# A nanobody against a hypothetical protein from Halarchaeum acidiphilum

The starting design is a nanobody that lies across the strands and adjoining loops of a hypothetical protein from Halarchaeum acidiphilum. All structures and binding changes here are computed, not measured.

Target: MLNMVSGVGALTTTELDAHPTPDVVHPGNGTIAVAAVDAAGHAVPDVTVVLSADTAGLAGGKPVVGRTNETGVATLRATPTLSATADQGTLTITVKPPSGQYADRRANADVLVVR

Starting binder: QVQLVESGGGLVQAGGSLRLSCAASRSIKDNYNIGWYRQAPGKQRELVADILPGDITLYADSVKGRFTIARDNAKNTAYLQMNSLKPEDTAVYYCNAGDFSRGGESLWGQGTQVTVSS

Co-folded model of the target and the binder:
């Protein structure tokens, strides 16, 4: 497990990106599709995708979790919220792969919530 | 810095049970996961069970119904109860914890061997 060439020593970690669609939403119940892709742009299946509150919130007070299908897409149903005084806020998407070839990857993307 | 130390591995007959422990050197914050991966010889490391932020639990399909993950925040420790063990569960089991905030860290334990004899 070490640093192989890359090791860790590598400190080379191969990135795993998340691309939400839409990446701007309004408060209220909706669906966000998240594609997980590797550094070459190929879709990655079986990735755990977590949508969490940041400066915007989520109804129910818990993150929303999904997993990418064989085309690399996770579909998340969520109800973003904003405090009464905020015009906008952010939710965070984090991806966590279940397989060892991507085990050390973490990636974040934002979804903007606008009133 | 948080360090993770696993224990509880060993040799057991098929059908038996083991409980793995992962002790964290400091309190694990609410935005961290803590869970277990395993790696059998010649195979890639695979997720076994995980507790995500919000206390959402995940299990690999191969262990659902047999394994249960839990944590004791007062002891900074996560446990993996493994029942109805099969020879296919033989592997080194690694504790993993990581910060789900932007730029967060990912931490691994040293691994503990579980061997299930047929």
């Amino acid at each position: 497990m070490l640093n192989m060439v890359s090791g860790v020593g590598a400190l080379t970690t191969t990135e795993l990106d998340a691309h939400p669609t839409p990446d701007v939403v309004h408060p209220g119940n909706g669906t966000i599709a998240v594609a997980a892709v590797d550094a070459a742009g190929h879709a990655v299946p079986d990735v755990t995708v977590v949508l969490s509150a940041d400066t915007a919130g989520l109804a129910g007070g818990k993150p929303v979790v999904g997993r990418t299908n064989e085309t690399g897409v996770a579909t998340l149903r969520a109800t973003p919220t904003l405090s009464a005084t905020a015009d906008q806020g952010t939710l965070t998407i984090t991806v966590k792969p279940p397989s060892g070839q991507y085990a050390d990857r973490r990636a974040n993307a934002d979804v903007l919530v606008v009133r | 810095q948080v360090q993770l130390v696993e224990s509880g591995g060993g040799l057991v007959q098929a059908g038996g049970s083991l409980r793995l422990s992962c002790a964290a050197s400091r309190s694990i914050k609410d935005n961290y996961n803590i869970g277990w991966y395993r790696q059998a010889p010649g195979k890639q490391r695979e997720l076994v069970a995980d507790i995500l932020p919000g206390d959402i639990t995940l299990y690999a399909d191969s262990v659902k119904g047999r394994f249960t993950i839990a944590r004791d925040n007062a002891k900074n420790t996560a446990y993996l109860q493994m029942n109805s063990l099969k020879p296919e569960d033989t592997a080194v089991y690694y504790c993993n914890a990581g910060d789900f905030s932007r730029g967060g860290e990912s931490l691994w334990g040293q691994g503990t061997q579980v061997t299930v004899s047929s």

Numbering is sequential along each chain and follows no antibody scheme. Of the binder's recognition loops, CDR1 reaches target Arg106, CDR2 covers target Thr48, Pro63 and Val65, and CDR3 rests against target Val50 and Thr94. Binder Asp50 forms a salt bridge with target Lys96.

## CDR3 and CDR1 at the target's strands

Round 1 makes p.Phe100Asp + p.Gly103Ile. Binder Phe100 lies against target Val50, Thr94, Lys96 and Arg106, while binder Gly103 grazes target Asn108. The predicted interface is much less stable, and no reliable pose emerges. Burying a carboxylate beside target Val50 is probably costly, though the isoleucine may contribute.

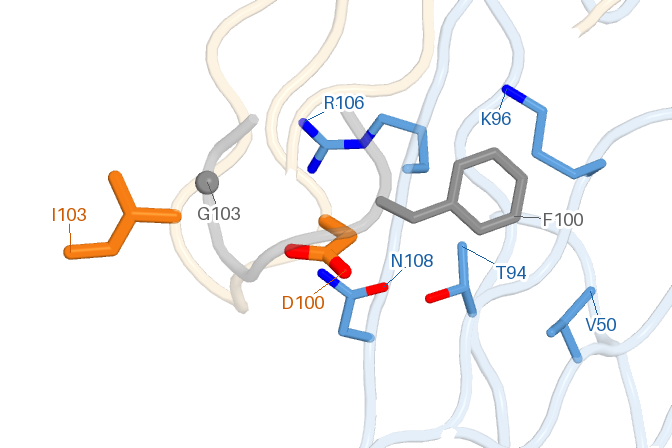
Mutations p.Phe100Asp + p.Gly103Ile, with old side chains gray, new ones orange, and target Val50, Thr94, Lys96, Arg106 and Asn108 blue. Here and below, any dashes link polar atoms that lie close in one sampled model; some don't hold up in repeat predictions, and the text doesn't count them.

Round 2 applies p.Ser101His to a binder serine with no lasting target contact. Following this mutation, the binder is expected to bind far more weakly. It cannot be placed with confidence, and the contacts do not explain the loss.

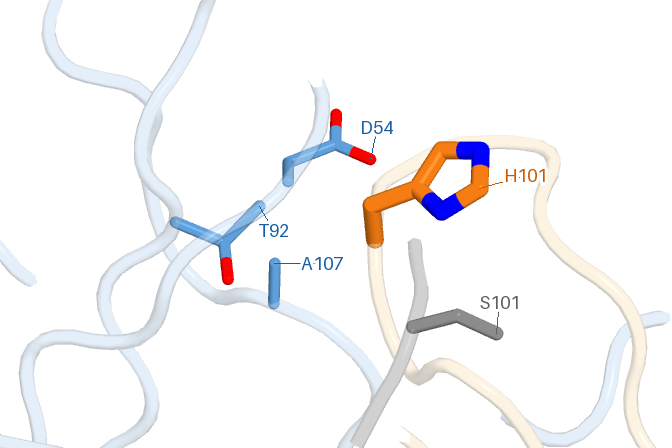
Mutation p.Ser101His with target Asp54, Thr92 and Ala107.

In round 3, p.Asp99Tyr replaces a binder aspartate that only brushes target Arg106. Modeling suggests that the binder loses affinity. Its pose is uncertain, but a negative charge near that arginine may help even without close contact.

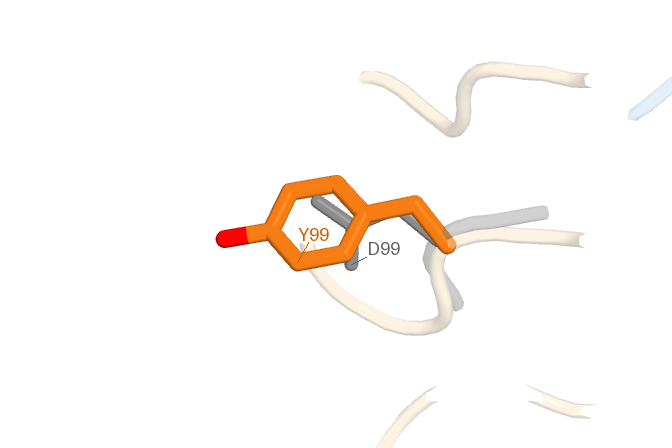
The p.Asp99Tyr variant laid onto the earlier design's pose.

Round 4, still on the starting design, makes p.Asn33Asp + p.Phe100Ile. Binder Asn33 hydrogen-bonds to target Arg106, which the binder's Phe100 also touches. Owing to these mutations, the modelled complex strengthens greatly and becomes the best design so far.

Binder Asp33 forms salt bridges with target Lys96 and Arg106, while binder Ile100 keeps the contact with target Val50 and a backbone hydrogen bond to target Thr94. The pose shifts, and binder Arg102 loses its salt bridge to target Asp110. Charge pairing and a more compact hydrophobic group may both help, but their shares cannot be separated.

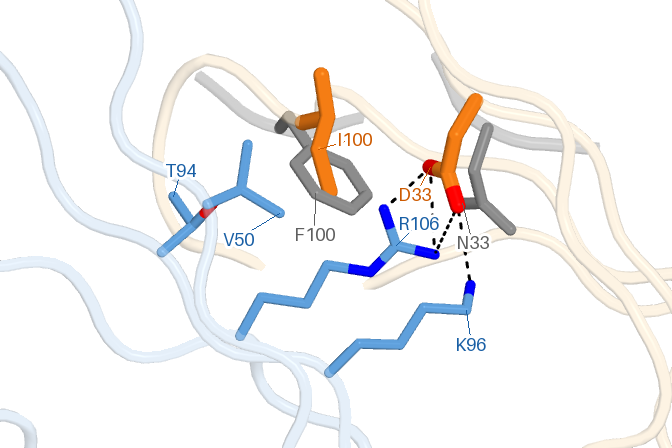
Mutations p.Asn33Asp + p.Phe100Ile with target Val50, Thr94, Lys96 and Arg106.

## Around target Lys96 and Arg106

Round 5 introduces p.Arg102Glu + p.Gly104Tyr. Binder Arg102 now skims target Thr92, Thr94 and Asn108, and binder Gly104 pairs backbone to backbone with target Arg106. The computed interface is far less stable, with no dependable pose. A ring may not fit where the backbones meet, although the charge reversal could also matter.

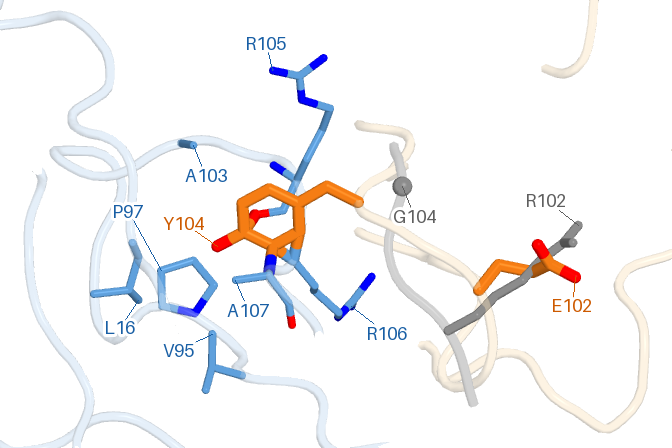
Mutations p.Arg102Glu + p.Gly104Tyr with target residues including Pro97, Arg105 and Arg106.

Round 6 tries p.Pro53Val + p.Gly104His, replacing the same glycine and a binder proline in faint contact with target Pro63. Predicted binding is much weaker, and the pose is unresolved. Crowding at the glycine's position is again plausible, as is a change in CDR2 shape without its proline.

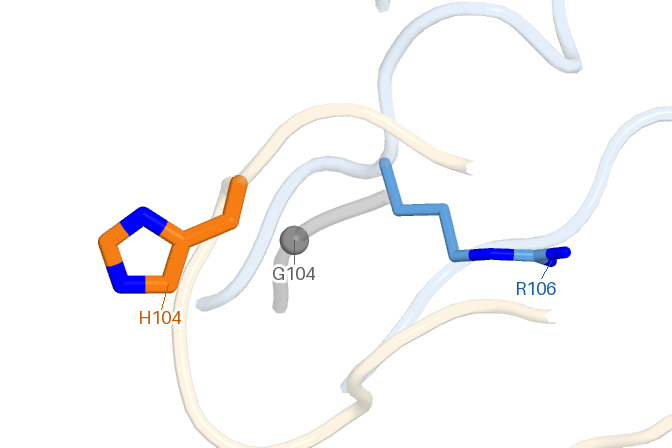
Mutation p.Gly104His with target Arg106.

Round 7 makes p.Asp50Glu + p.Ser106Lys. Binder Asp50 pairs with target Lys96, and binder Ser106 hydrogen-bonds to target Asp104. Modeling suggests a large loss of affinity and gives no trustworthy pose. The longer acid may misalign the salt bridge, or the lysine may be repelled by the target's nearby arginines.

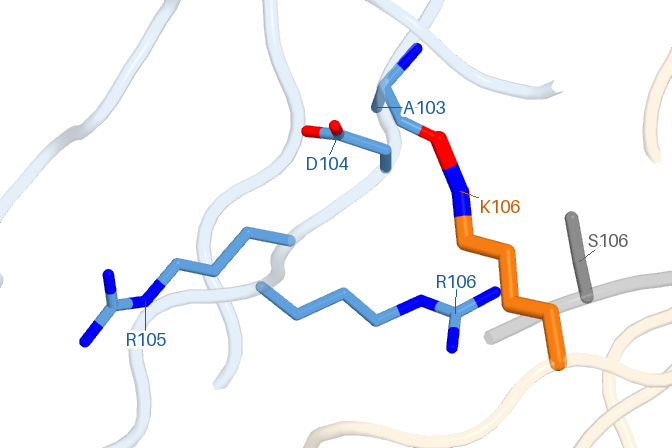
Mutation p.Ser106Lys with target Asp104, Arg105 and Arg106.

## The surface around target Val50

In round 8, p.Ile100Ala trims the binder side chain resting on target Val50. With this mutation alone, the predicted complex weakens sharply and has no settled pose. Alanine could still make the backbone hydrogen bond, so the likely cause is lost hydrophobic bulk.

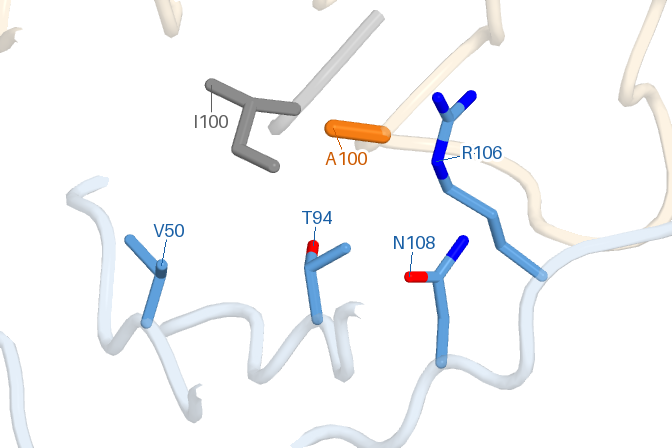
Mutation p.Ile100Ala with target Val50, Thr94, Arg106 and Asn108.

Round 9 applies p.Leu52Phe to a binder leucine that also rests on target Val50. The interface is predicted to be more stable, and this becomes the best design so far. The ring spans target Thr48, Val50 and Val65, probably covering more nonpolar surface than leucine can. Binder Asp99 gains a backbone hydrogen bond to target Arg106, while binder Tyr37 and Arg45 lose hydrogen bonds to the target backbone.

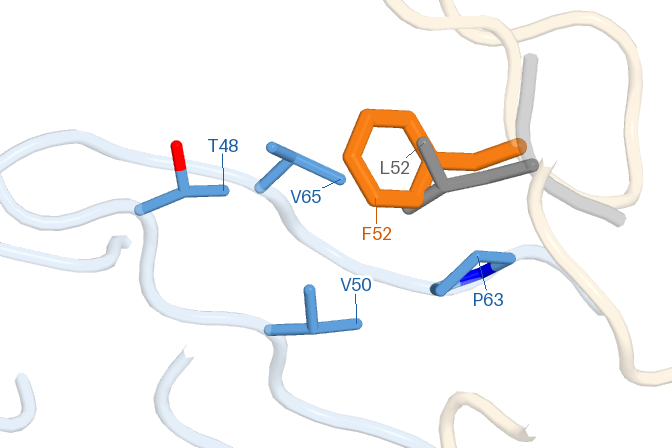
Mutation p.Leu52Phe with target Thr48, Val50, Pro63 and Val65.

## Along the target's Arg106 loop

Round 10 introduces p.Gly98Leu + p.Gly103Val. Binder Gly98 makes a backbone hydrogen bond to target Arg106, and binder Gly103 lightly touches target Arg106 and Asn108. Following these mutations, the binder is expected to bind far more weakly. No clear pose remains, perhaps because CDR3 needs the small size or flexibility of one or both glycines.

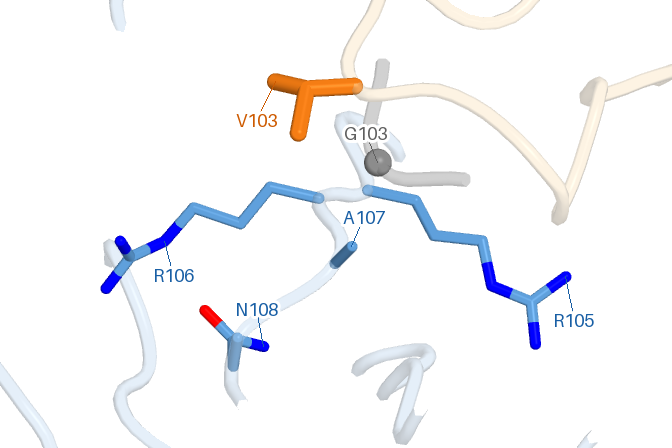
Mutation p.Gly103Val with target Arg105, Arg106, Ala107 and Asn108.

Round 11 makes p.Arg102Asn + p.Glu105Asp. Binder Arg102 has only glancing contacts, while binder Glu105 forms a salt bridge with target Arg105 but sits near the like charge of target Asp104. Modeling suggests that affinity is about the same, and the pair is not kept. Both new residues barely reach the target, so losing the attraction may be offset by easing the repulsion.

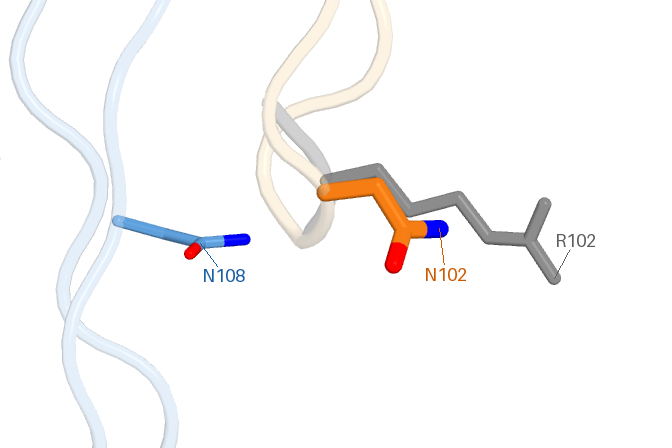
Mutation p.Arg102Asn with target Asn108.

Round 12 tries p.Asp33Glu + p.Asp99Gln. Binder Asp33 bridges target Lys96 and Arg106, and binder Asp99 bonds to that arginine through its backbone. Owing to these mutations, the modelled complex weakens greatly. Binder Glu33 keeps the salt bridges, but the pose shifts and the backbone bonds from binder positions 98 and 99 disappear. The longer acid may displace the binder, or the lost charge at 99 may matter, as round 3 hints.

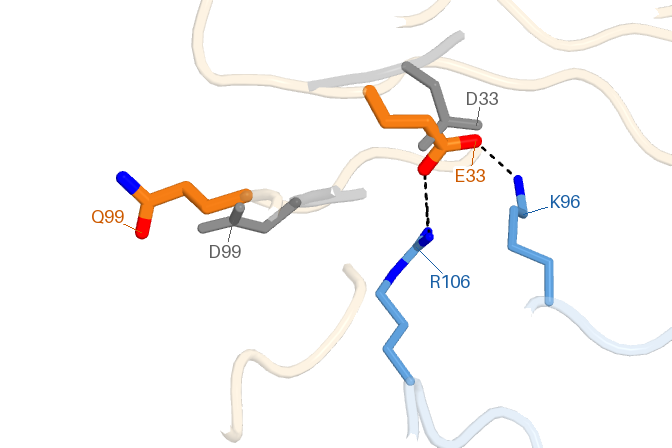
Mutations p.Asp33Glu + p.Asp99Gln with target Lys96 and Arg106.

## The CDR2 and CDR3 flanks

Round 13 introduces p.Ile56Val + p.Ser106Gln. Binder Ile56 lies on target Lys62, Pro63 and Val65, and binder Ser106 now hydrogen-bonds to target Arg106. The computed interface is more stable, making this the best design so far.

Binder Val56 still touches target Lys62 and Val65. Binder Gln106 lies along target Arg106 and hydrogen-bonds to it, to target Asp104 and to the backbone of target Pro97. Binder Asn96 gains a hydrogen bond to target Lys96, while binder Glu105 loses its salt bridge. Glutamine's longer reach could explain the gain, but neither mutation is tested alone.

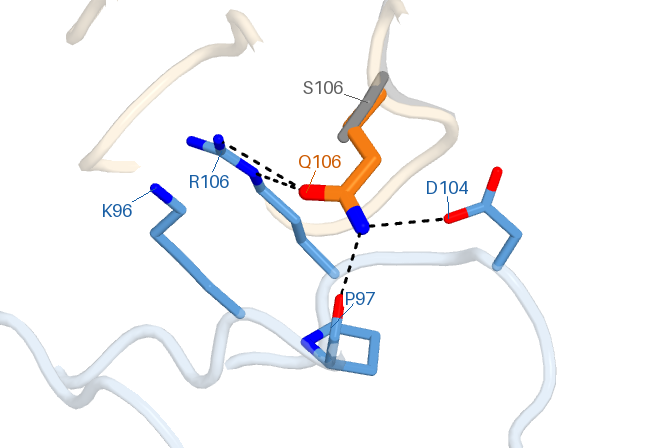
Mutation p.Ser106Gln with target Lys96, Pro97, Asp104 and Arg106.

Round 14 makes p.Val56Leu + p.Gly104Asp, changing the binder valine on target Lys62 and Val65 and the glycine paired with target Arg106. The binder is then predicted to bind more weakly. The new aspartate preserves the backbone bond, but the leucine moves onto target Pro63. Leaving target Val65 may be the cost, though the aspartate could share responsibility.

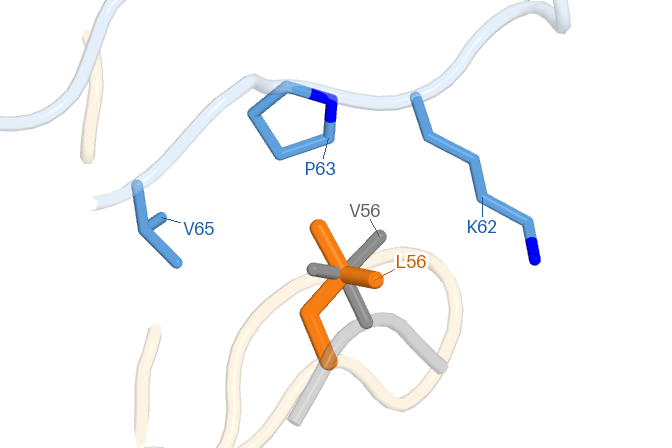
Mutation p.Val56Leu with target Lys62, Pro63 and Val65.

In round 15, p.Leu58Phe enlarges a binder residue lying against target Val65 and Arg67. Modeling suggests that the binder loses affinity. The ring keeps those partners, but binder Tyr37 parts from target Pro98 and binder Leu47 from target Arg67. The extra bulk may disturb packing elsewhere.

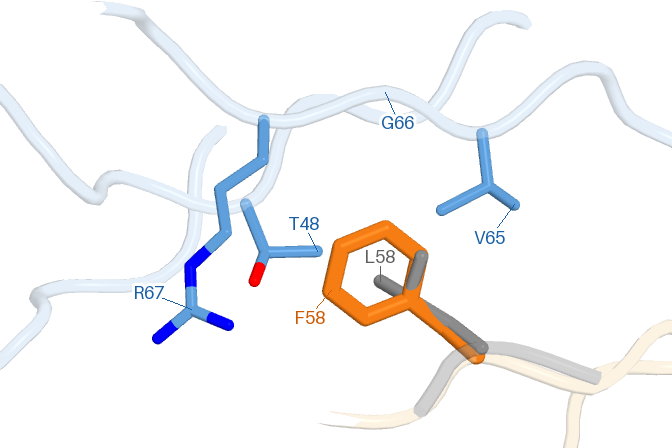
Mutation p.Leu58Phe with target Thr48, Val65 and Arg67.

Round 16 applies p.Val56Met alone to the binder valine touching target Lys62 and Val65. Owing to this mutation, the predicted complex weakens. Methionine trades target Val65 for Pro63, and binder Gly54 loses its backbone bond to target Lys62. Valine and isoleucine both contact target Val65 where leucine and methionine do not, suggesting that branching near the backbone suits this site.

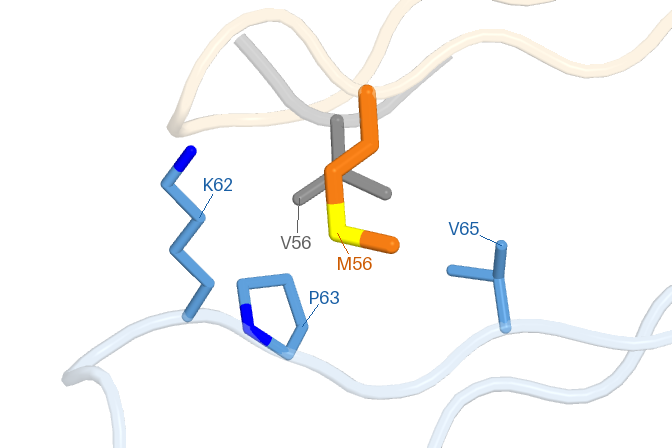
Mutation p.Val56Met with target Lys62, Pro63 and Val65.

Round 17 tries p.Gly98Glu + p.Gly104Ser, replacing binder glycines whose backbones bond to target Arg106. The modelled interface is far less stable. Binder Glu98 forms a salt bridge with that arginine, but binder Asp33 loses its own, the pose shifts, and binder Ser104 makes no lasting contact. The added acid seems to compete with existing interactions.

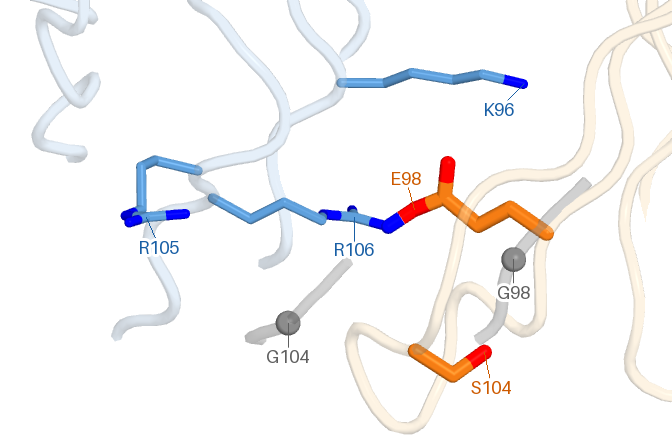
Mutations p.Gly98Glu + p.Gly104Ser with target Lys96, Arg105 and Arg106.

In round 18, p.Arg102Asp reverses the charge of a binder residue that grazes target Thr94, Arg106 and Asn108. The binder is expected to bind about as strongly as before, and the mutation is not kept. Aspartate's contacts are just as faint, suggesting that this side chain contributes little.

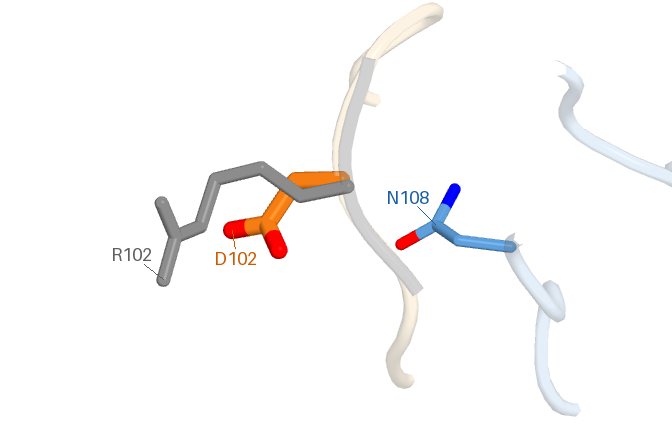
Mutation p.Arg102Asp with target Asn108.

## The interface as a whole

The best design overall comes from round 13 and carries p.Asn33Asp + p.Leu52Phe + p.Ile56Val + p.Phe100Ile + p.Ser106Gln. Its interface is confidently modelled, and its predicted binding is far better than that of the starting design.

Final binder: QVQLVESGGGLVQAGGSLRLSCAASRSIKDNYDIGWYRQAPGKQRELVADIFPGDVTLYADSVKGRFTIARDNAKNTAYLQMNSLKPEDTAVYYCNAGDISRGGEQLWGQGTQVTVSS

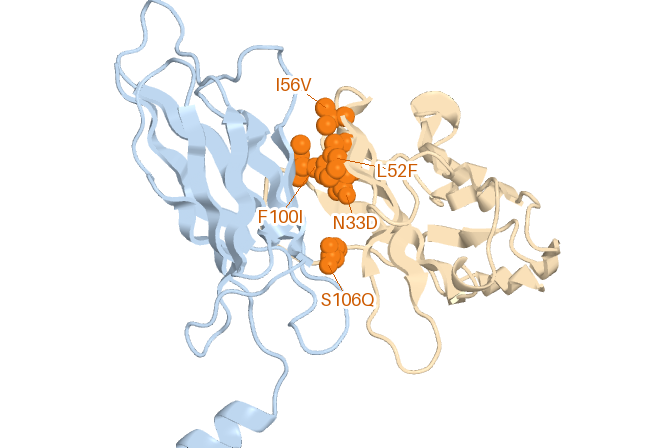
The final complex, with the target pale blue, the binder pale orange and side chains that differ from the start as orange spheres.

The predictions favor a binder that meets target Lys96 and Arg106 with short acids, Asp33 reaching both and Asp50 the lysine. They favor a long, neutral hydrogen-bonding side chain at binder position 106, and a CDR3 backbone that holds target Arg106 through binder Gly98, Asp99 and Gly104. Over target Val50 and Val65, they favor hydrophobic groups matched to each binder site: aromatic at 52, short and branched at 56, leucine at 58 and isoleucine at 100.

Binder position 102 appears tolerant, accepting asparagine or aspartate. The predictions disfavor alanine at binder position 100, histidine at 101, tyrosine at 99, phenylalanine at 58 and methionine at 56. On the less certain evidence of paired mutations, they also disfavor lengthening the acids at 33 and 50, placing aspartate at 100 or lysine at 106, and replacing the CDR3 glycines.